Target, a type II toxin-antitoxin system PemK/MazF family toxin from Acetobacteraceae: MRRGDIVLIADRGGGDYAGKPRPAVIVQSELFPETNSITLCLLTTHMSGAPLLRVAVEPGERSGLRNTSHIQIEKLTTIRRDRVAATIGRISTEESLALNRSLAVFLGFG

Starting nanobody, numbered sequentially along the chain: QVQLVESGGGLVQAEGSLRLSCLVSGDISSTGALGWYRQAPGKQREFVARIIRSGITDYADSVRGRFTISKDNSKKTLYLQMGSLQPEDTAVYYCRLGDSRSYWGQGTQVTVSS

Predicted structure:
């Protein structure tokens, strides 16, 4: 698992969907492989909410996504590595740059 | 060091059925999803179906209800049961193991005649 991987996680959360895996993007650096956990951002196909906190990810062979999805920048989540059920693809270089910019703004980096 | 070998393709009449097989060899204990993709002449390769480690499946809308993906872990084999085949299903079908490194089989030709 590397930063930019698109994964399906076993979503127990506060969820409306028991047992349905949720897509997410790994945001944790691969320099920290020893952690028992991994930090990621959830993906959604829903457009409502906080559009300034959304980074679009194109569907297709590279991403493994079937529909245009959005990285939810404020949904930084740390989970156990064994809750990652599958890796299905990766974000593009352009999407990674947009992710980097949006995370830096959200986290207050100057 | 993962190898994927597809078989079961061929010529079939419209409304017919085929079962594709993909023999997976090498270390596959990863979280990678197993799936089928297809490429028709002059088109981009497209998603068909995927199954993850837990057994949860996903299908392209164009094949939902007609195709069934499954796996047999003891035989290390991924299957695609294709029913109600139409000429539009004509393509080379590829087995894929998706993780940070994508692994693809060589493909097997499926031709559906009218």
């Amino acid at each position: 698992m590397r930063r930019g991987d698109i994964v399906l996680i076993a979503d127990r959360g506060g969820g409306d969907y028991a047992g349905k895996p949720r897509p997410a993007v790994i945001v944790q650096s691969e320099l920290f492989p020893e952690t028992n956990s991994i930090t990621l951002c959830l993906l959604t196909t829903h457009m409502s909410g906080a559009p300034l906190l959304r980074v679009a990810v194109e569907p297709g062979e590279r991403s493994g996504l079937r529909n245009t999805s959005h990285i939810q920048i404020e949904k930084l989540t740390t989970i156990r590595r064994d809750r990652v059920a599958a890796t299905i693809g990766r974000i593009s270089t352009e999407e990674s740059l947009a992710l980097n910019r949006s995370l830096a703004v959200f986290l207050g980096f100057g | 060091q993962v190898q994927l070998v597809e078989s079961g393709g061929g010529l079939v009449q419209a409304e017919g059925s085929l079962r594709l097989s993909c023999l997976v060899s090498g270390d596959i204990s990863s979280t990678g999803a197993l799936g089928w993709y297809r490429q028709a002449p002059g088109k981009q390769r497209e998603f068909v179906a995927r199954i993850i480690r837990s057994g949860i499946t996903d299908y392209a809308d164009s094949v939902r209800g007609r195709f069934t993906i499954s796996k047999d872990n003891s035989k290390k084999t991924l299957y695609l049961q294709m029913g109600s085949l139409q000429p539009e299903d004509t393509a080379v079908y590829y087995c894929r193991l998706g993780d940070s490194r994508s692994y693809w089989g060589q493909g097997t030709q499926v031709t559906v005649s009218s």

All structures and binding changes described here were predicted by computer, not measured in the lab.

## Trial 1: G32A

Against the parent sequence, the G32A variant tied on predicted affinity. G32, in the nanobody's CDR1, only grazed the target's T87, and alanine made no lasting contact at all. The added methyl group seemed to fit without finding anything to hold, and glycine stayed.

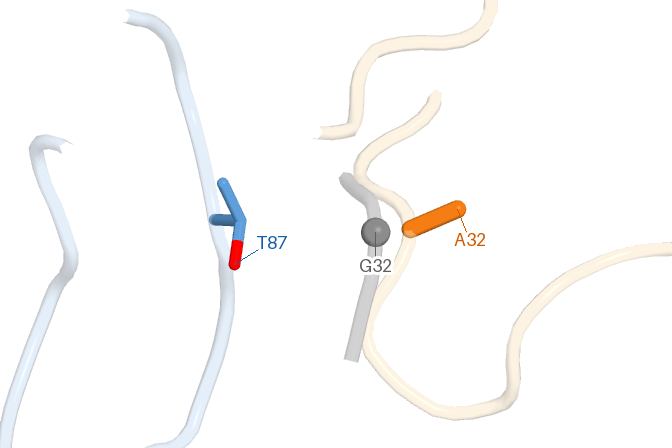
G32A beside the target's T87, with the old side chain in gray, the new one in orange and the target in blue. The close-ups each come from a single predicted structure, whose polar contacts are dashed; only those that persist from model to model count as bonds in the text.

## Trial 2: G98L

With G98L in CDR3, modelled binding was preserved. Glycine had just brushed the target's T87, whereas leucine rested against the neighbouring I88, a natural pairing of hydrophobic side chains. Elsewhere, the nanobody's S100 lost its hydrogen bond to the target's D5. The gain and the loss may have cancelled, and the replacement was not kept.

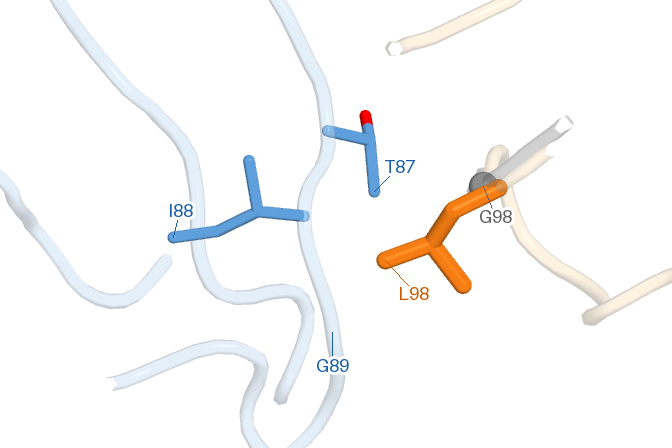
G98L with the target's T87, I88 and G89.

## Trial 3: G98F

G98F appeared to leave predicted affinity far higher. Where glycine had offered almost nothing, the phenylalanine ring lay across the target's strand at T87, I88 and G89. The nanobody's framework residue R45 also settled against the target's E61, while the hydrogen bond from its S100 to the target's D5 disappeared.

Leucine had cost the same hydrogen bond but reached only I88, so the ring's broader coverage probably made the difference. A flat aromatic face suits a stretch containing glycine, which leaves the backbone open to close approach. This variant became the parent sequence.

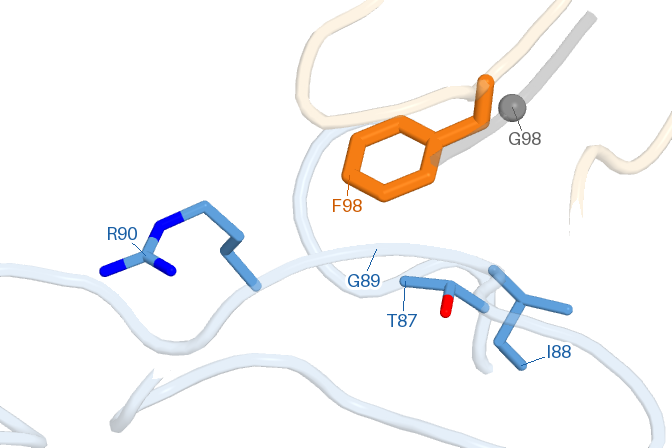
G98F with the target's strand from T87 to R90.

## Trial 4: D58Y

The D58Y variant was predicted to be a far worse binder than the parent sequence. D58, in CDR2, had formed a salt bridge with R66 in a target loop. With tyrosine there, the nanobody could not be placed reliably, so its new contacts are unknown. Either the missing negative charge or the added bulk could have been responsible, and aspartate stayed.

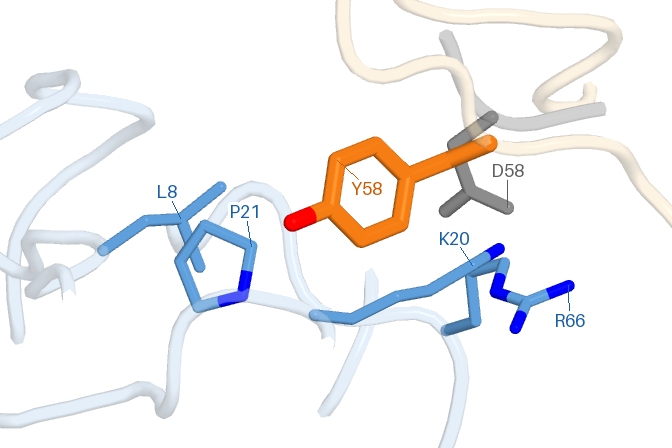
D58Y with the target's L8, K20, P21 and R66.

## Trial 5: Y59F

In the model, the Y59F variant bound about as tightly as the parent sequence. Y59, in CDR2, had hydrogen-bonded to the target's R66 through its backbone, while phenylalanine made only glancing contact with that residue. The replacement removed just a side-chain hydroxyl, so the bond presumably faded through a small shift of the main chain. Neither seemed to matter much, and the parent sequence was unchanged.

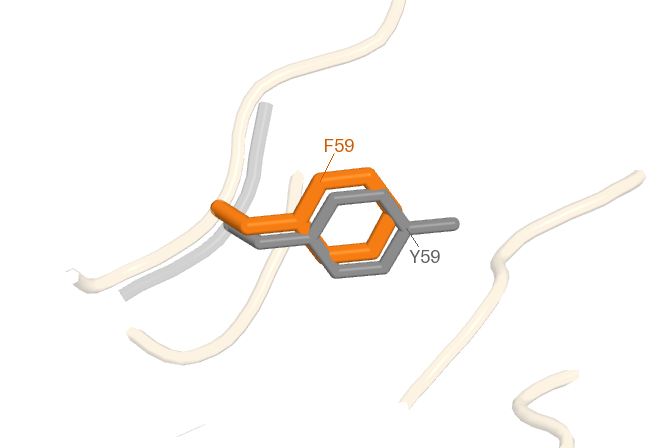
Y59F, with no target residue close enough to be drawn.

## Trial 6: G32A

Computed binding by the G32A variant, now in the presence of F98, resembled that of the parent sequence. Neither glycine nor alanine held a stable contact with the target. The ring in CDR3 had apparently given this CDR1 methyl group no new role, and it was not carried forward.

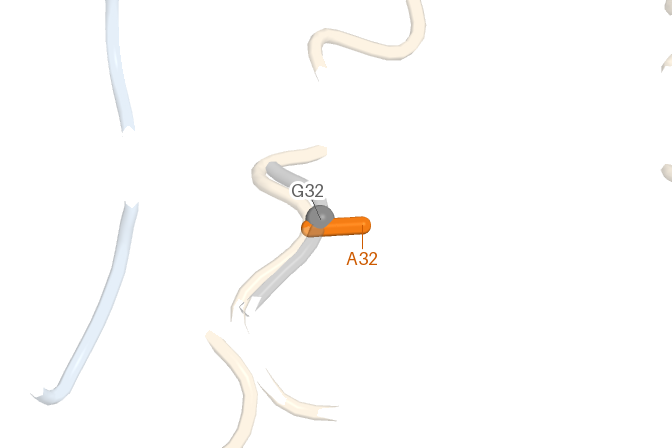
G32A, with no target residue within drawing range.

## Trial 7: T31V

Set against the parent sequence, T31V came out level on predicted affinity. T31, in CDR1, had leaned on the target's A86 and made a backbone-to-backbone hydrogen bond with T87. Valine, similar in shape but without the hydroxyl, kept neither contact.

The effects spread across the interface. The nanobody's I52 left the target's A86, its F98 lost touch with T87 and G89, and its S100 regained the hydrogen bond to the target's D5. The contacts do not readily explain a tie after so much loss, though a shifted pose may have compensated. Threonine was retained.

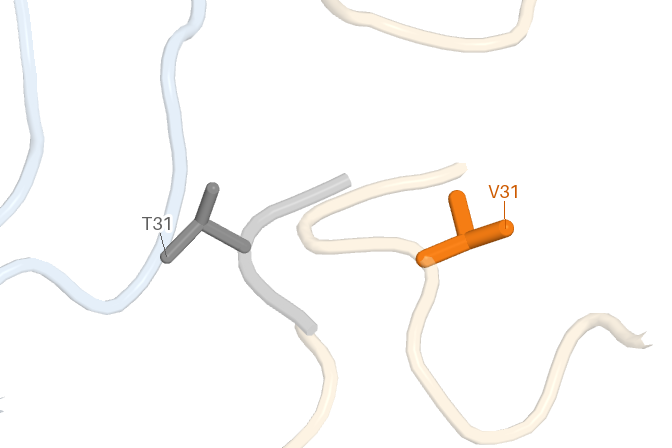
T31V, with the old binder laid onto the new pose and no target residue close enough to be drawn.

## Trial 8: I52V

With I52V in CDR2, modelled binding was diminished. Isoleucine and valine both sat against the target's A86, so no partner was lost. Valine is one carbon shorter, however, and probably filled the space beside that small hydrophobic residue less snugly. The parent sequence kept isoleucine.

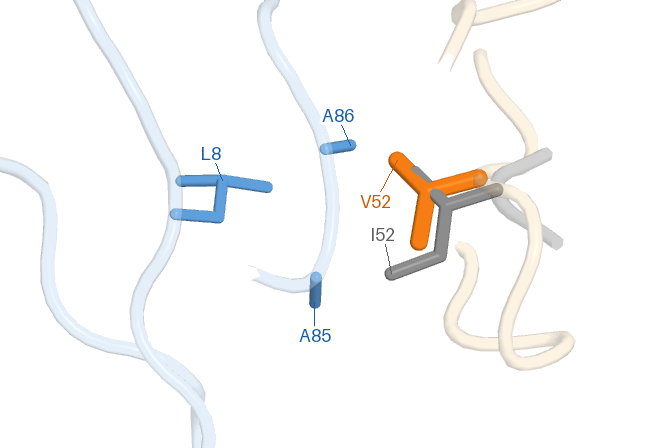
I52V with the target's L8, A85 and A86.

## Trial 9: R96Q

R96Q seemed to leave predicted affinity higher. R96, in CDR3, had donated a hydrogen bond to the backbone of the target's E61, whereas glutamine had no persistent contact with the target. The nanobody's R45 also stopped nestling against E61, although their salt bridge survived.

These losses do not explain an improvement. One possibility is that a long, charged arginine cost more to accommodate at the interface than its hydrogen bond repaid. R96Q joined G98F in the new parent sequence.

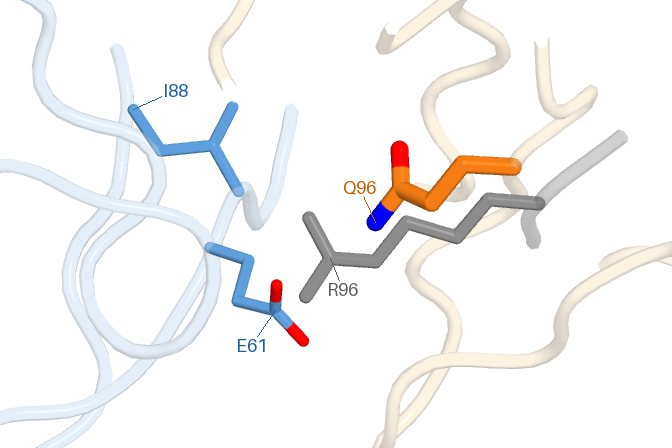
R96Q with the target's E61 and I88.

## Trial 10: G32A

On the parent sequence carrying Q96 and F98, the G32A variant was predicted to be an equally good binder. This CDR1 position stayed out of regular contact with the target, with or without the methyl group. The nanobody's R45 recovered its close fit against the target's E61, to no evident benefit, and glycine remained.

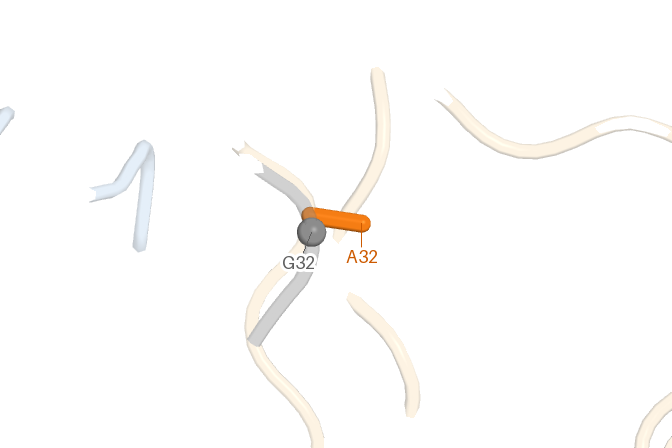
G32A, with no target residue near enough to appear.

## Trial 11: R53V

The R53V variant was computed to bind far less tightly than the parent sequence. In the starting design, this CDR2 arginine had hydrogen-bonded to the backbone of the target's V84, but it had no steady partner in the parent sequence, and valine found none either.

The contacts therefore leave the drop unexplained. Arginine may have contributed through its charge or fleeting interactions, or a branched valine may have distorted the loop. The replacement was dropped.

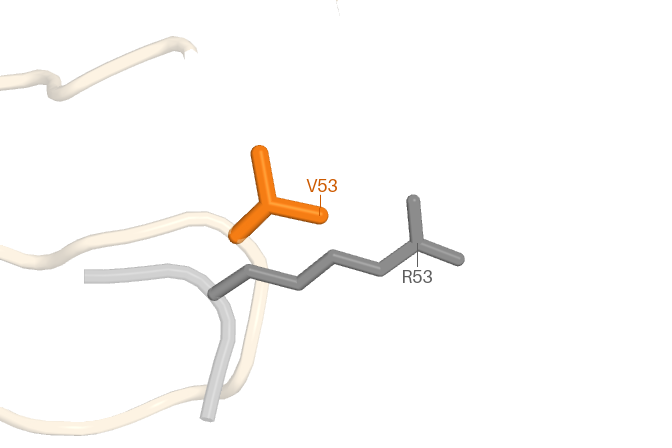
R53V, with no target residue close enough to be shown.

## Trial 12: I52M

Predicted binding by the I52M variant trailed that of the parent sequence by a wide margin. Isoleucine had rested on the target's A86, and the longer methionine reached L8, P21 and A85 as well. Around the target's E61, the nanobody's R45 moved into closer contact while its Y37 lost contact.

Touching more of the target did not mean fitting it better. With valine also falling short, the site appeared to favor isoleucine's particular size and shape, and a long, flexible chain may have nudged the rest of the interface out of place. I52 was kept.

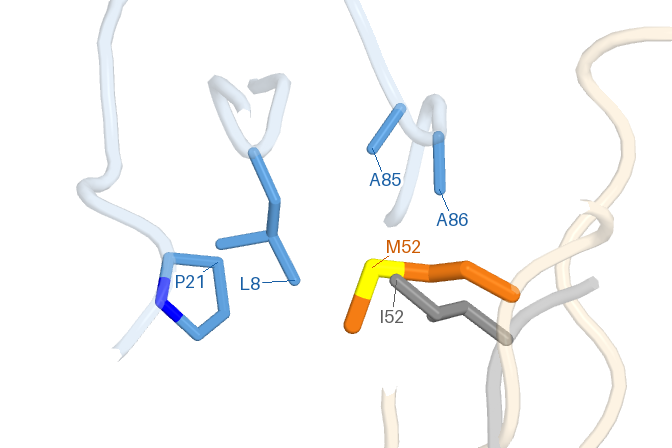
I52M with the target's L8, P21, A85 and A86.

## Trial 13: T31S

Against the parent sequence, the T31S variant lost heavily on predicted affinity. Serine preserved the backbone hydrogen bond from CDR1 to the target's T87 but gave up threonine's contact with A86.

That contact alone is unlikely to be the explanation, since valine had lost it too and still tied. Threonine and valine both branch at the first side-chain carbon and serine does not, so the branch may have helped hold CDR1 in a useful shape. Threonine stayed.

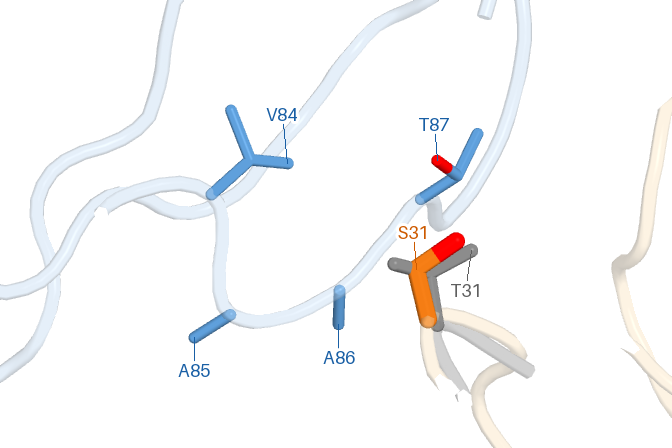
T31S with the target's strand from V84 to T87.

## Trial 14: F98L

With F98L, modelled binding was sharply diminished. The CDR3 ring had covered the target's T87, I88 and G89, and with leucine in its place no trustworthy pose emerged. This agreed with leucine's earlier failure to improve on glycine. Hydrophobicity alone did not seem to be enough on this strand, and F98 was retained.

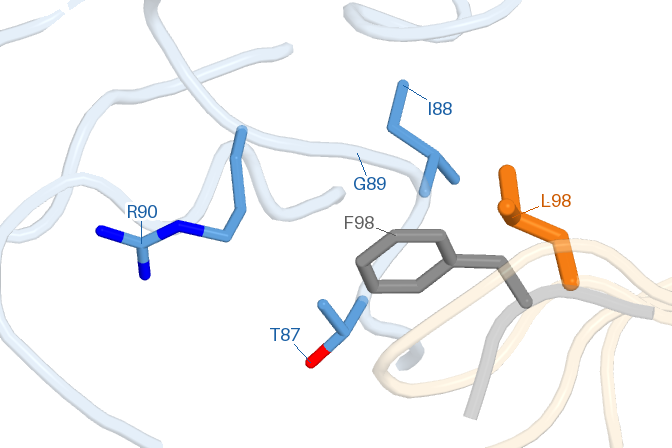
F98L with the target's T87, I88, G89 and R90.

## Trial 15: A33E

A33E appeared to leave predicted affinity much lower. The small CDR1 alanine had been in light contact with the target's A86, T87 and I88, and the glutamate variant could not be positioned with confidence. Those target residues offer no positive charge, so a larger, acidic side chain would probably have been both crowded and unpaired. Alanine stayed.

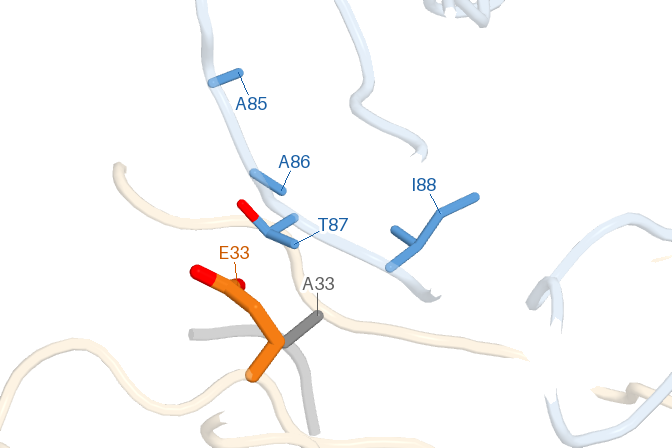
A33E with the target's strand from A85 to I88.

## Trial 16: G32D

The G32D variant was predicted to be a much poorer binder than the parent sequence. Glycine had made no sustained contact, yet aspartate left the binding pose uncertain. Because alanine had been tolerated, a strict need for glycine was unlikely. More plausibly, aspartate's charge or extra size upset CDR1 where it approached the target's strand. The replacement was discarded.

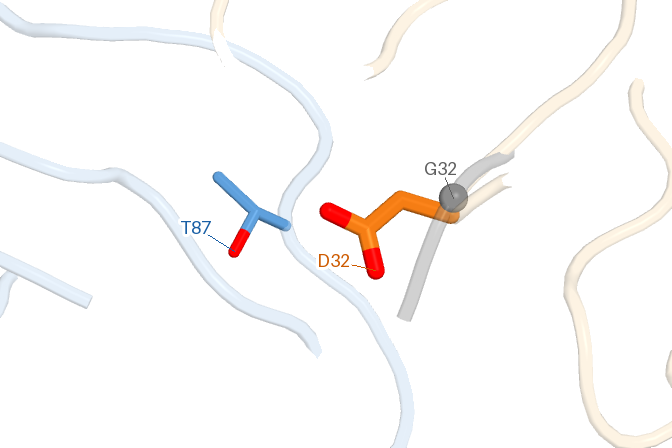
G32D beside the target's T87.

## Trial 17: T31I

In the model, the T31I variant held the target about as tightly as the parent sequence did. Isoleucine kept the backbone hydrogen bond to the target's T87 and the contact with A86, and its side chain also met M1, A85 and T87. The wider footprint brought no predicted gain, so it was not adopted. Isoleucine branches like threonine and valine, which supported the idea that this shape mattered more than the hydroxyl.

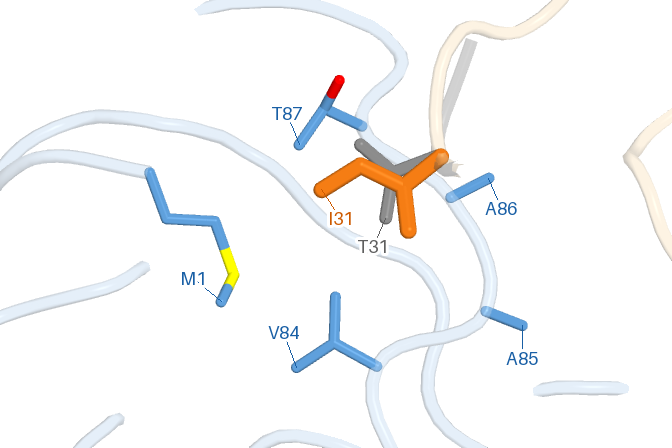
T31I with the target's M1 and its strand from V84 to T87.

## Trial 18: D58N

Computed binding by the D58N variant fell far behind that of the parent sequence. Asparagine is nearly the same size as aspartate but lacks the charge needed for the salt bridge from CDR2 to the target's R66, and the variant had no dependable pose. Tyrosine had fared similarly, so the lost charge was the likeliest common cause. D58 was kept.

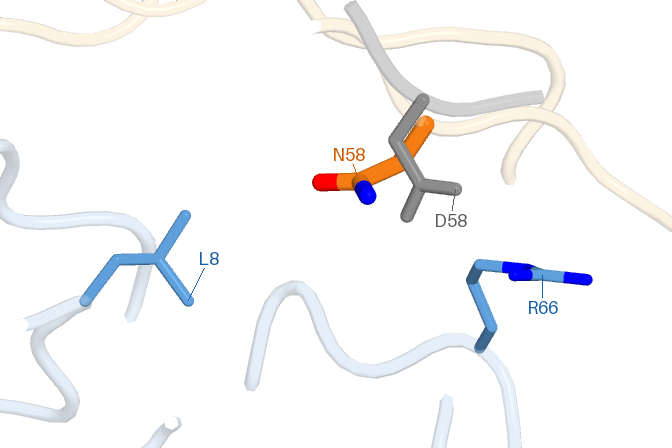
D58N with the target's L8 and R66.

## What the target wants from a binder

The best design carried G98F and R96Q. It had a confidently modelled interface and was predicted to bind far better than the starting nanobody.

Final sequence: QVQLVESGGGLVQAEGSLRLSCLVSGDISSTGALGWYRQAPGKQREFVARIIRSGITDYADSVRGRFTISKDNSKKTLYLQMGSLQPEDTAVYYCQLFDSRSYWGQGTQVTVSS

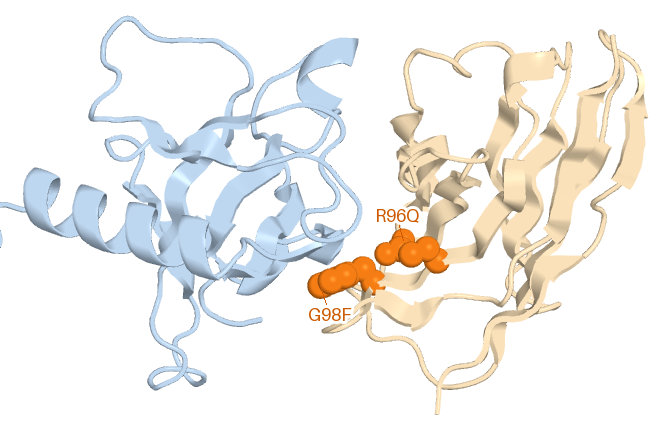
The whole final complex, with the target in pale blue, the nanobody in pale orange and the side chains that differ from the start as orange spheres.

Along the target's strand from A86 to G89, the predictions favored well-fitted, uncharged side chains. The largest gain came from an aromatic ring at nanobody position 98, where leucine was no substitute. Position 52 did best with isoleucine against the target's A86, and position 31 accepted the branched threonine, valine or isoleucine. Position 32 tolerated glycine or alanine, and position 33 did better with alanine than glutamate.

At the target's loops, the predictions favored a negative charge at nanobody position 58 to pair with R66, which the nanobody's F47, Y59 and D61 also contacted. The target's E61 met the nanobody's Y37 and W104 and formed a salt bridge with its R45. The nanobody's R50 engaged the target's G64 and I88, and its I56 rested on P21. Of these supporting residues only Y59 was varied, so the importance of the others remained untested. Nanobody position 96 did better with glutamine than arginine, despite losing a hydrogen bond.

The predictions argued against acidic residues at nanobody positions 32 and 33, serine at 31, valine or methionine at 52, and a neutral residue at 58. They also favored keeping the nanobody's R53 over valine, a reminder that a residue without a steady contact is not necessarily free to change.